# A nanobody against immunity protein 50

The target is immunity protein 50 of a polymorphic toxin system from Chitinophaga, possibly just one domain of it.

Target sequence: MLYIDKNEGLINYLSGKYSLISSKLYRMDIYNDAKSDLIVDLYFELLYTPVNSRIKLTFTEIEEYSFYHHRSNYFYNVERLKFLRKDNFMYLSIDPYDEDQNISIEDRDFILSKNVEGYFI

Starting nanobody: QVQLVESGGGLVQAGGSLRLSCAVSGRISSTRIIGWFRQAPGKEREFVAGIRWSAGITYVADSAKGRFTISRDNAKNSVYLQMDSLKPEDTALYYCAAYVRPGGPIRAVASSFDYWGQGTQVTVSS

Co-folded model of the target and the binder:
Amino acid sequence: MLYIDKNEGLINYLSGKYSLISSKLYRMDIYNDAKSDLIVDLYFELLYTPVNSRIKLTFTEIEEYSFYHHRSNYFYNVERLKFLRKDNFMYLSIDPYDEDQNISIEDRDFILSKNVEGYFI
Amino acid sequence: QVQLVESGGGLVQAGGSLRLSCAVSGRISSTRIIGWFRQAPGKEREFVAGIRWSAGITYVADSAKGRFTISRDNAKNSVYLQMDSLKPEDTALYYCAAYVRPGGPIRAVASSFDYWGQGTQVTVSS
């Protein structure tokens, strides 16, 4: 694994060449660390990047997450994204209500945490 | 079970300000989002603003953006709606509501929220 950055630095890095738009979420791990703190790992494969095509995001100090799937819905491809900082929270939605870079009460498939770190894998 | 009591409504001239309060009690730990709705005569209740109870993340409807601010005071178990630059079309009965399910509502509409207060009247004169 190669460390990318964390928090706002990570958000800025992934706003350019390595954007998560047009990526595939192919794995999600939800587990506790040795101190029983909740960790969520999200694994993305970038469609249009010739090298470093797989990124892992590790979320810690999680406030809330909500991911939903139903067989009648097509999901796993990231067509729209919100990845931003609000106050002391990092926010990722992979099925946002709109393309405004503001959190919407109607955003879906989101995670809210105080910390997120990114890695190439 | 969550109980909600609104206060702070009243009569104000256009361009004026009001601050609404929502006192939250009962099973507060199950509360995810507190929202403000309003209902003008002959209309359906519409979402105005919301706040995530624990994180303080706020949401404001387009009709209120830039004029209304929602905040919370966890020590007092209260949520506030600061309404500035009031217009006659803001005249309505304002309700505080609680959303107690994980995540958030599919749509920010009245039928998505679980518990309701009695409402407080806001009247904006021209």

The target's site combines strands, carrying Glu63, Glu64, Lys86, Phe89, Phe110 and Leu112, with loops that include Ile103 through Arg108. Numbering runs sequentially along each chain rather than following an antibody scheme. Every structure and outcome here is a computer prediction, not a measurement.

Each variant swaps nanobody residues in the parent sequence, the best design so far, and is compared with it.

## CDR2 and the target's strands

What happens to binding in the I33L/A55P/I106L variant? In the parent sequence, Ile33 rests on target Ile105, Ala55 meets target Glu63 and Phe89, and Ile106 grazes target Glu106 and Arg108.

Result: It likely goes down. No reliable pose emerges. Proline may strain CDR2, but any of the three swaps could be responsible.

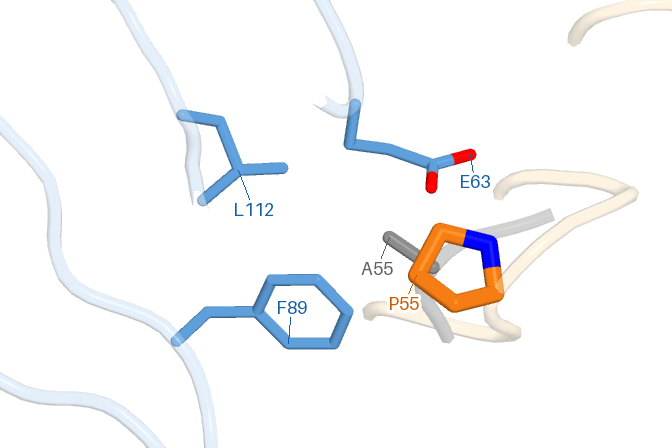
A55P beside target Glu63, Phe89 and Leu112, with the old side chain gray, the new one orange and target residues blue. Throughout, dashed lines are the polar contacts of just the one model drawn; the description keeps to bonds found in a majority of the models.

Can the S54E/R107S variant out-bind the parent sequence? Ser54 hydrogen-bonds to target Glu63, while Arg107 brushes target Glu106.

Result: No, it is predicted to fall short, with an uncertain pose. Adding an acid and removing a base both plausibly suit these glutamates poorly.

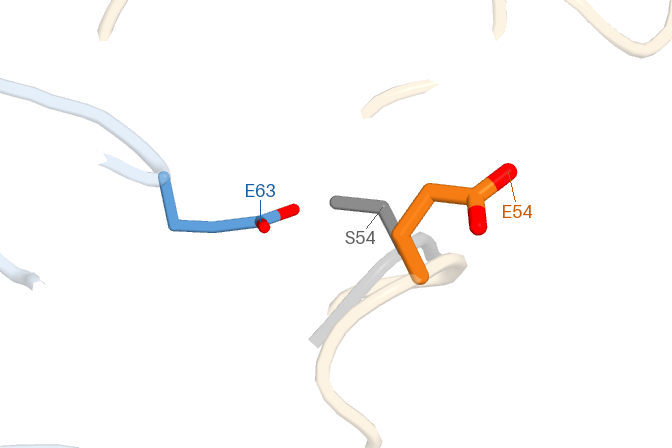
S54E beside target Glu63.

Does I33F/S54R/A55I impair binding? These positions touch target Ile105, Glu63, and Glu63 with Phe89, respectively.

Result: No, predicted binding improves, and this becomes the parent sequence. Phe33 and Ile55 keep their partners, while Arg54 forms a salt bridge with target Glu63. The pose shifts: Arg52 trades target Phe110 for Leu112, Ile57 trades target Ile103 for Phe89 and Leu112, and Pro105 leaves target Ile105. Charge pairing and larger nonpolar side chains may both help.

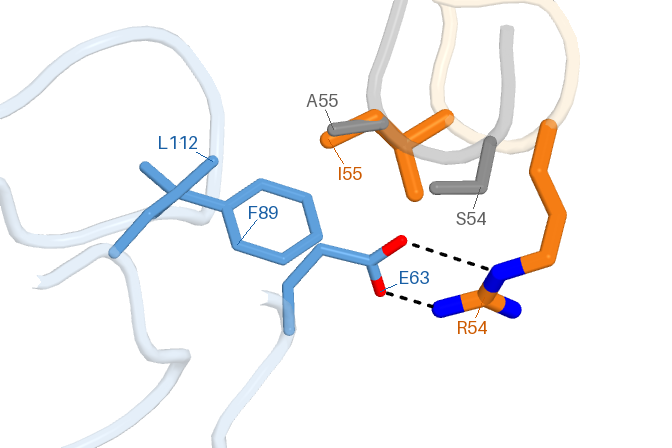
A55I and S54R with target Glu63, Phe89 and Leu112.

Would I55S/T58A be worth keeping? Ile55 lies against target Glu63 and Phe89; Thr58 has no lasting contact.

Result: No, predicted binding declines sharply, and the model cannot place the nanobody reliably. Small, polar serine probably covers the target's aromatic ring poorly.

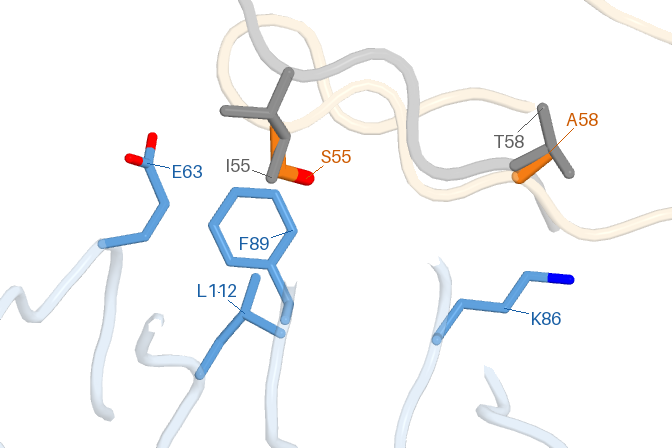
I55S and T58A with target Glu63, Lys86, Phe89 and Leu112.

What happens to binding with R52K/I55V? Arg52 forms a salt bridge with target Glu64 and leans on target Leu112, while Ile55 covers target Glu63 and Phe89.

Result: It likely drops, and the pose is unsettled. Lysine keeps the charge but lacks arginine's broad, flat tip, and valine is a carbon smaller than isoleucine. Either loss could matter.

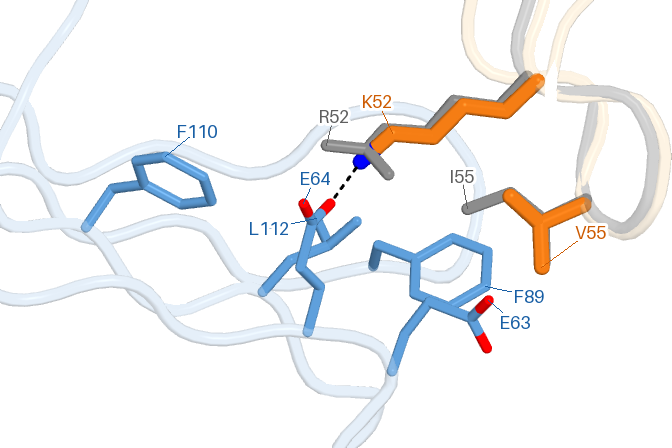
I55V and R52K with target Glu63, Glu64, Phe89, Phe110 and Leu112.

Can R54Y/I106V beat the parent sequence? Arg54 pairs with target Glu63, and Ile106 now sits against target Ile105.

Result: No, it is predicted to fall far short, with no dependable pose. Tyrosine cannot supply the salt bridge, and valine may reach the target's loop less well.

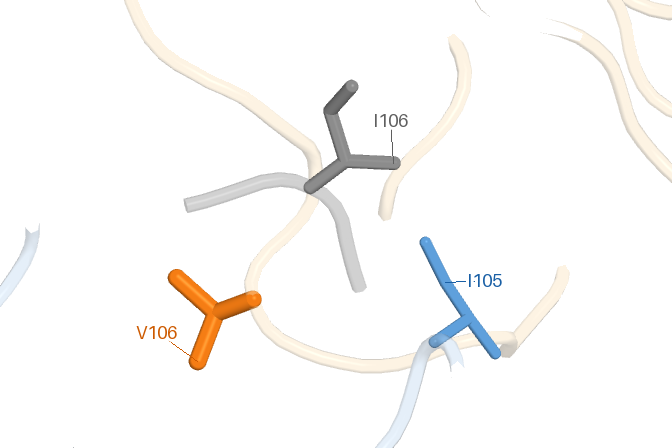
I106V near target Ile105, with the variant laid onto the parent's pose.

Does T58A/V100L impair binding? Neither Thr58 nor Val100 touches the target steadily.

Result: No, modelled binding improves, and both swaps carry forward. Ala58 skims target Lys86 and Leu100 makes no steady contact, so contacts hardly explain the gain. Since T58A is tolerated here, suspicion for the I55S/T58A loss falls on the serine.

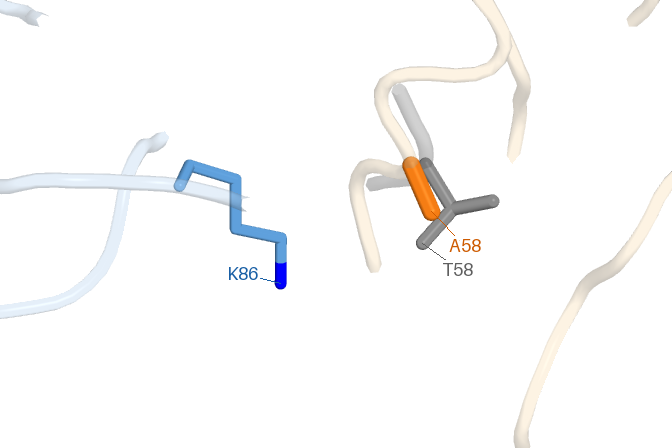
T58A beside target Lys86.

Would R54S/I55S/L100V be worth adopting? Arg54 and Ile55 engage target Glu63, Ile55 also meets target Phe89, and Leu100 has no steady partner.

Result: No, predicted binding declines steeply, and no trustworthy pose remains. Giving up a salt bridge and nonpolar surface together is the likely cost.

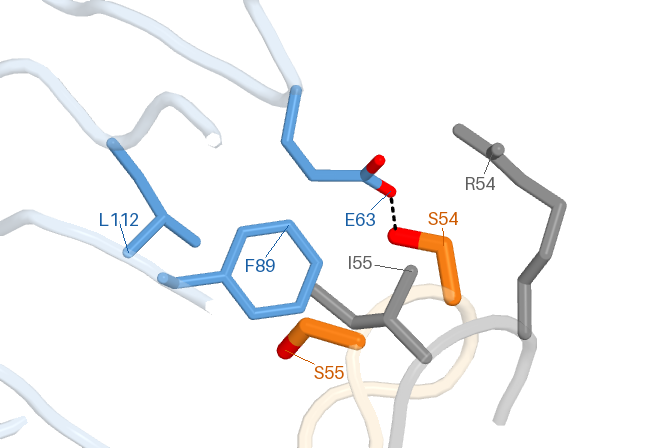
I55S and R54S with target Glu63, Phe89 and Leu112.

What happens to binding with R54N/I55V, which alters the same two partners of target Glu63 and Phe89?

Result: It likely goes down. Val55 still reaches both target residues, but Asn54 holds neither. That points to the missing salt bridge, although the smaller valine may contribute.

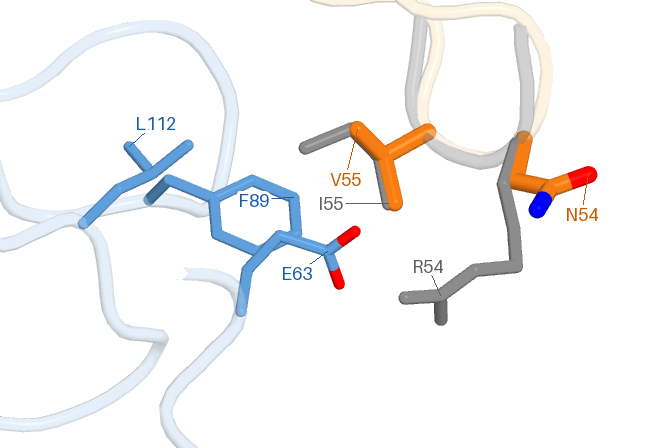
I55V and R54N with target Glu63, Phe89 and Leu112.

Can I55Y/I57E/A58W out-bind the parent sequence? Ile55 meets target Glu63 and Phe89, Ile57 lies across target Lys86, Asp87 and Phe89, and Ala58 grazes target Lys86.

Result: No, the prediction is far weaker and the pose uncertain. Two large rings may crowd the interface, and Glu57 would bring negative charge near target Asp87 and Phe89.

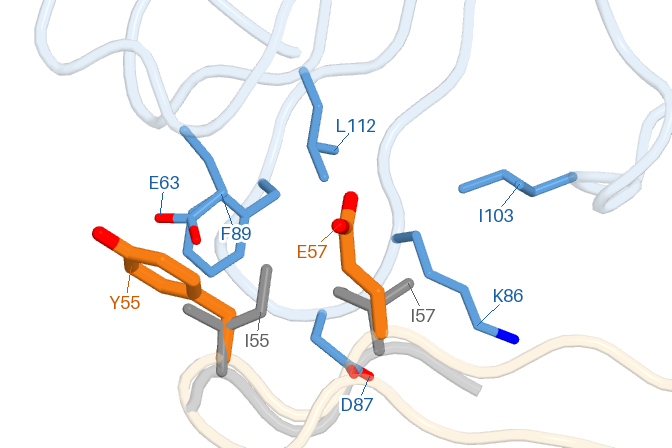
I55Y and I57E, laid onto the parent's pose, with target Glu63, Lys86, Asp87, Phe89, Ile103 and Leu112.

## CDR3 and CDR2 across the strands and loops

Does I55T/G104K impair binding? Ile55 contacts target Glu63 and Phe89, and Gly104 lightly touches target Glu64.

Result: Yes, predicted binding is badly impaired. Thr55 keeps both contacts, but Lys104 finds no steady partner. Pro105 loses target Phe110, and Arg107 approaches the like-charged target Arg108. Replacing glycine may reshape CDR3, while threonine brings a hydroxyl to a partly nonpolar patch.

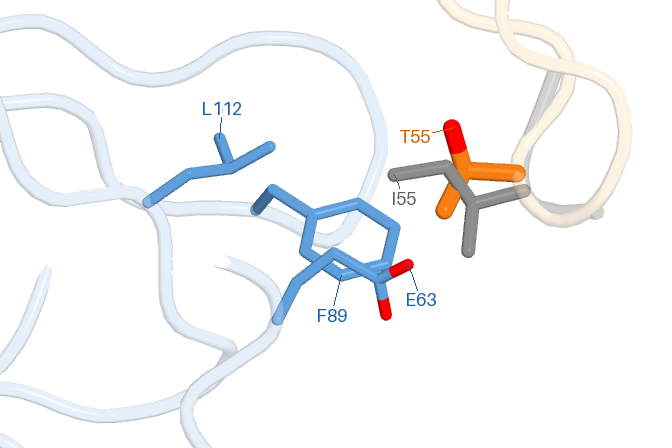
I55T with target Glu63, Phe89 and Leu112.

Would R101G/F113W be worth keeping? Neither Arg101 nor Phe113 has a steady hold on the target.

Result: Yes, predicted binding improves, and this is the new parent sequence. Gly101 has no lasting contact, Trp113 only brushes target Ile105, and Phe33 loses its contact with that residue. The contacts leave this gain unexplained.

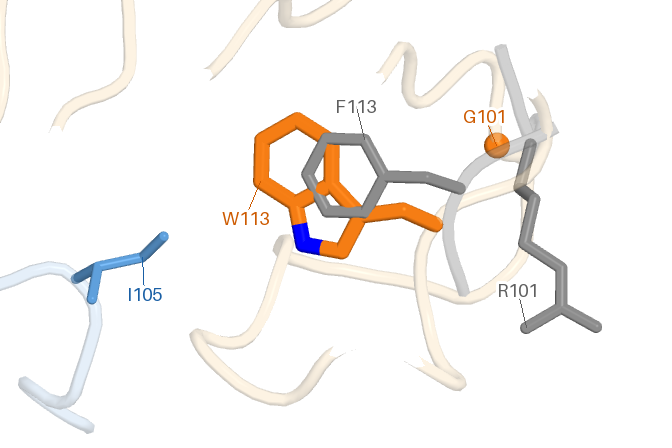
F113W and R101G with target Ile105.

What happens to binding with I55S/L100A? Ile55 still covers target Glu63 and Phe89, while Leu100 has no steady target contact.

Result: It likely falls a long way, leaving no reliable pose. All three Ser55 variants lose heavily with different companion swaps, which suggests that serine is the problem.

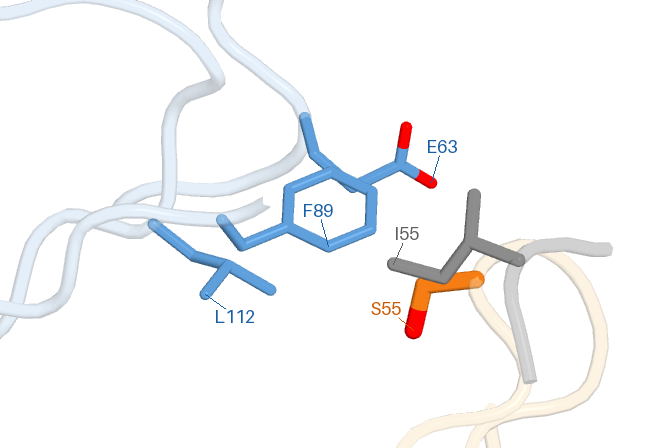
I55S with target Glu63, Phe89 and Leu112.

Can A58T/G104T/A108V outdo the parent sequence? Ala58 and Gly104 graze target Lys86 and Glu64, respectively. Ala108 touches target Ile105, and its backbone hydrogen-bonds to target Glu106.

Result: No, it is predicted to fall far short. Neither threonine makes steady contact, and Val108 keeps target Ile105 but loses the hydrogen bond. Phe33 regains target Ile105, yet Ile106 leaves it, and Pro105 leaves target Ser66 and Phe110. Branched side chains may push CDR3 out of position.

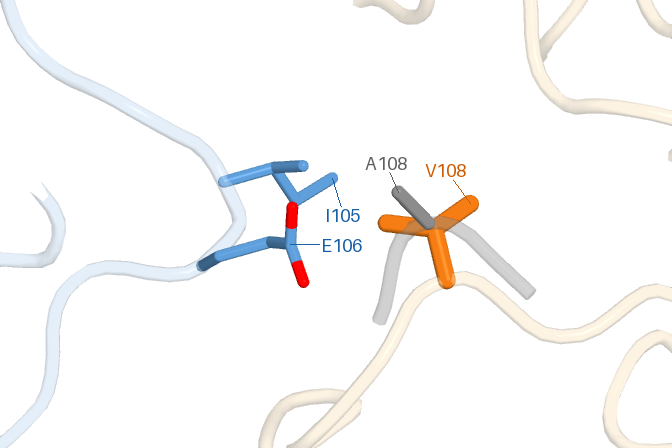
A108V with target Ile105 and Glu106.

Does I57L/I106P/V109T impair binding? Ile57 spans target Lys86, Asp87 and Phe89, Ile106 rests on target Ile105, and Val109 has no steady partner.

Result: No, predicted binding improves, and all three swaps are kept. Leu57 retains target Lys86 and Asp87 and exchanges Phe89 for Ile103 and Leu112. Pro106 and Thr109 skim target Ile105 and Glu106, respectively. Phe33 returns to target Ile105, and Arg107 and Ala108 settle against target Glu106, though Ala108 leaves target Ile105 and Pro105 leaves target Ser66. Leucine may fit better, or proline may steady CDR3; the effects cannot be separated.

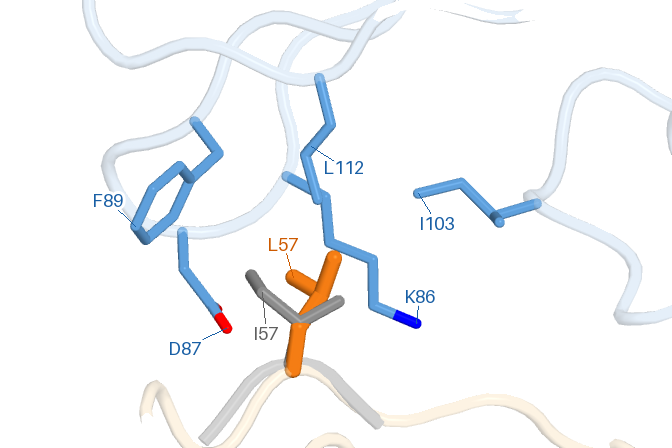
I57L with target Lys86, Asp87, Phe89, Ile103 and Leu112.

## The interface as a whole

The I57L/I106P/V109T variant is the best design overall, with a confidently modelled interface and much stronger predicted binding than the start.

Its sequence: QVQLVESGGGLVQAGGSLRLSCAVSGRISSTRFIGWFRQAPGKEREFVAGIRWRIGLAYVADSAKGRFTISRDNAKNSVYLQMDSLKPEDTALYYCAAYLGPGGPPRATASSWDYWGQGTQVTVSS

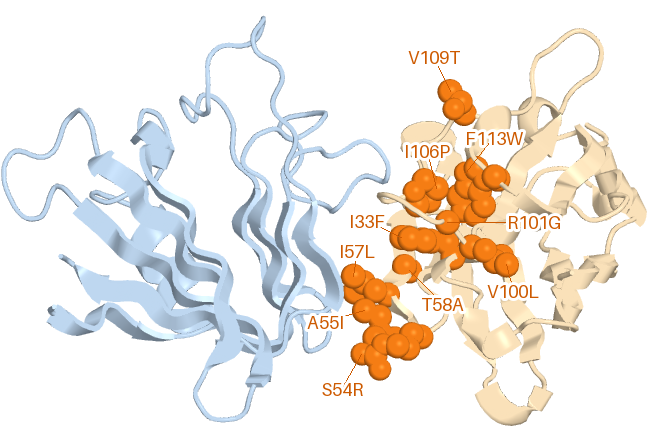
The final complex, with the target pale blue, the nanobody pale orange and side chains that differ from the start as orange spheres.

The predictions favor positive charge opposite the target's glutamates: Arg54 for Glu63, and Arg52 and Arg32 for Glu64. Framework Lys65 also pairs with target Asp100. Beside the arginines they favor medium-sized nonpolar side chains, with Ile55 against target Phe89 and Leu57 against target Ile103 and Leu112. The nanobody's aromatic Phe33, Phe47 and Tyr59 gather around target Ile105.

In CDR3, the favored design keeps Gly104, Pro105 against target Phe110, and a small Ala108 whose backbone bonds to target Glu106. Like charges remain close, with Asp62 near target Asp98 and Asp100, and Arg107 near target Arg108.

Every swap comes in combination, so single-position lessons are inferences. With that caution, the predictions argue against giving up Arg52 or Arg54, putting anything smaller, polar or aromatic in place of Ile55, placing an acid at 54 or 57, and adding bulk at 104 or 108.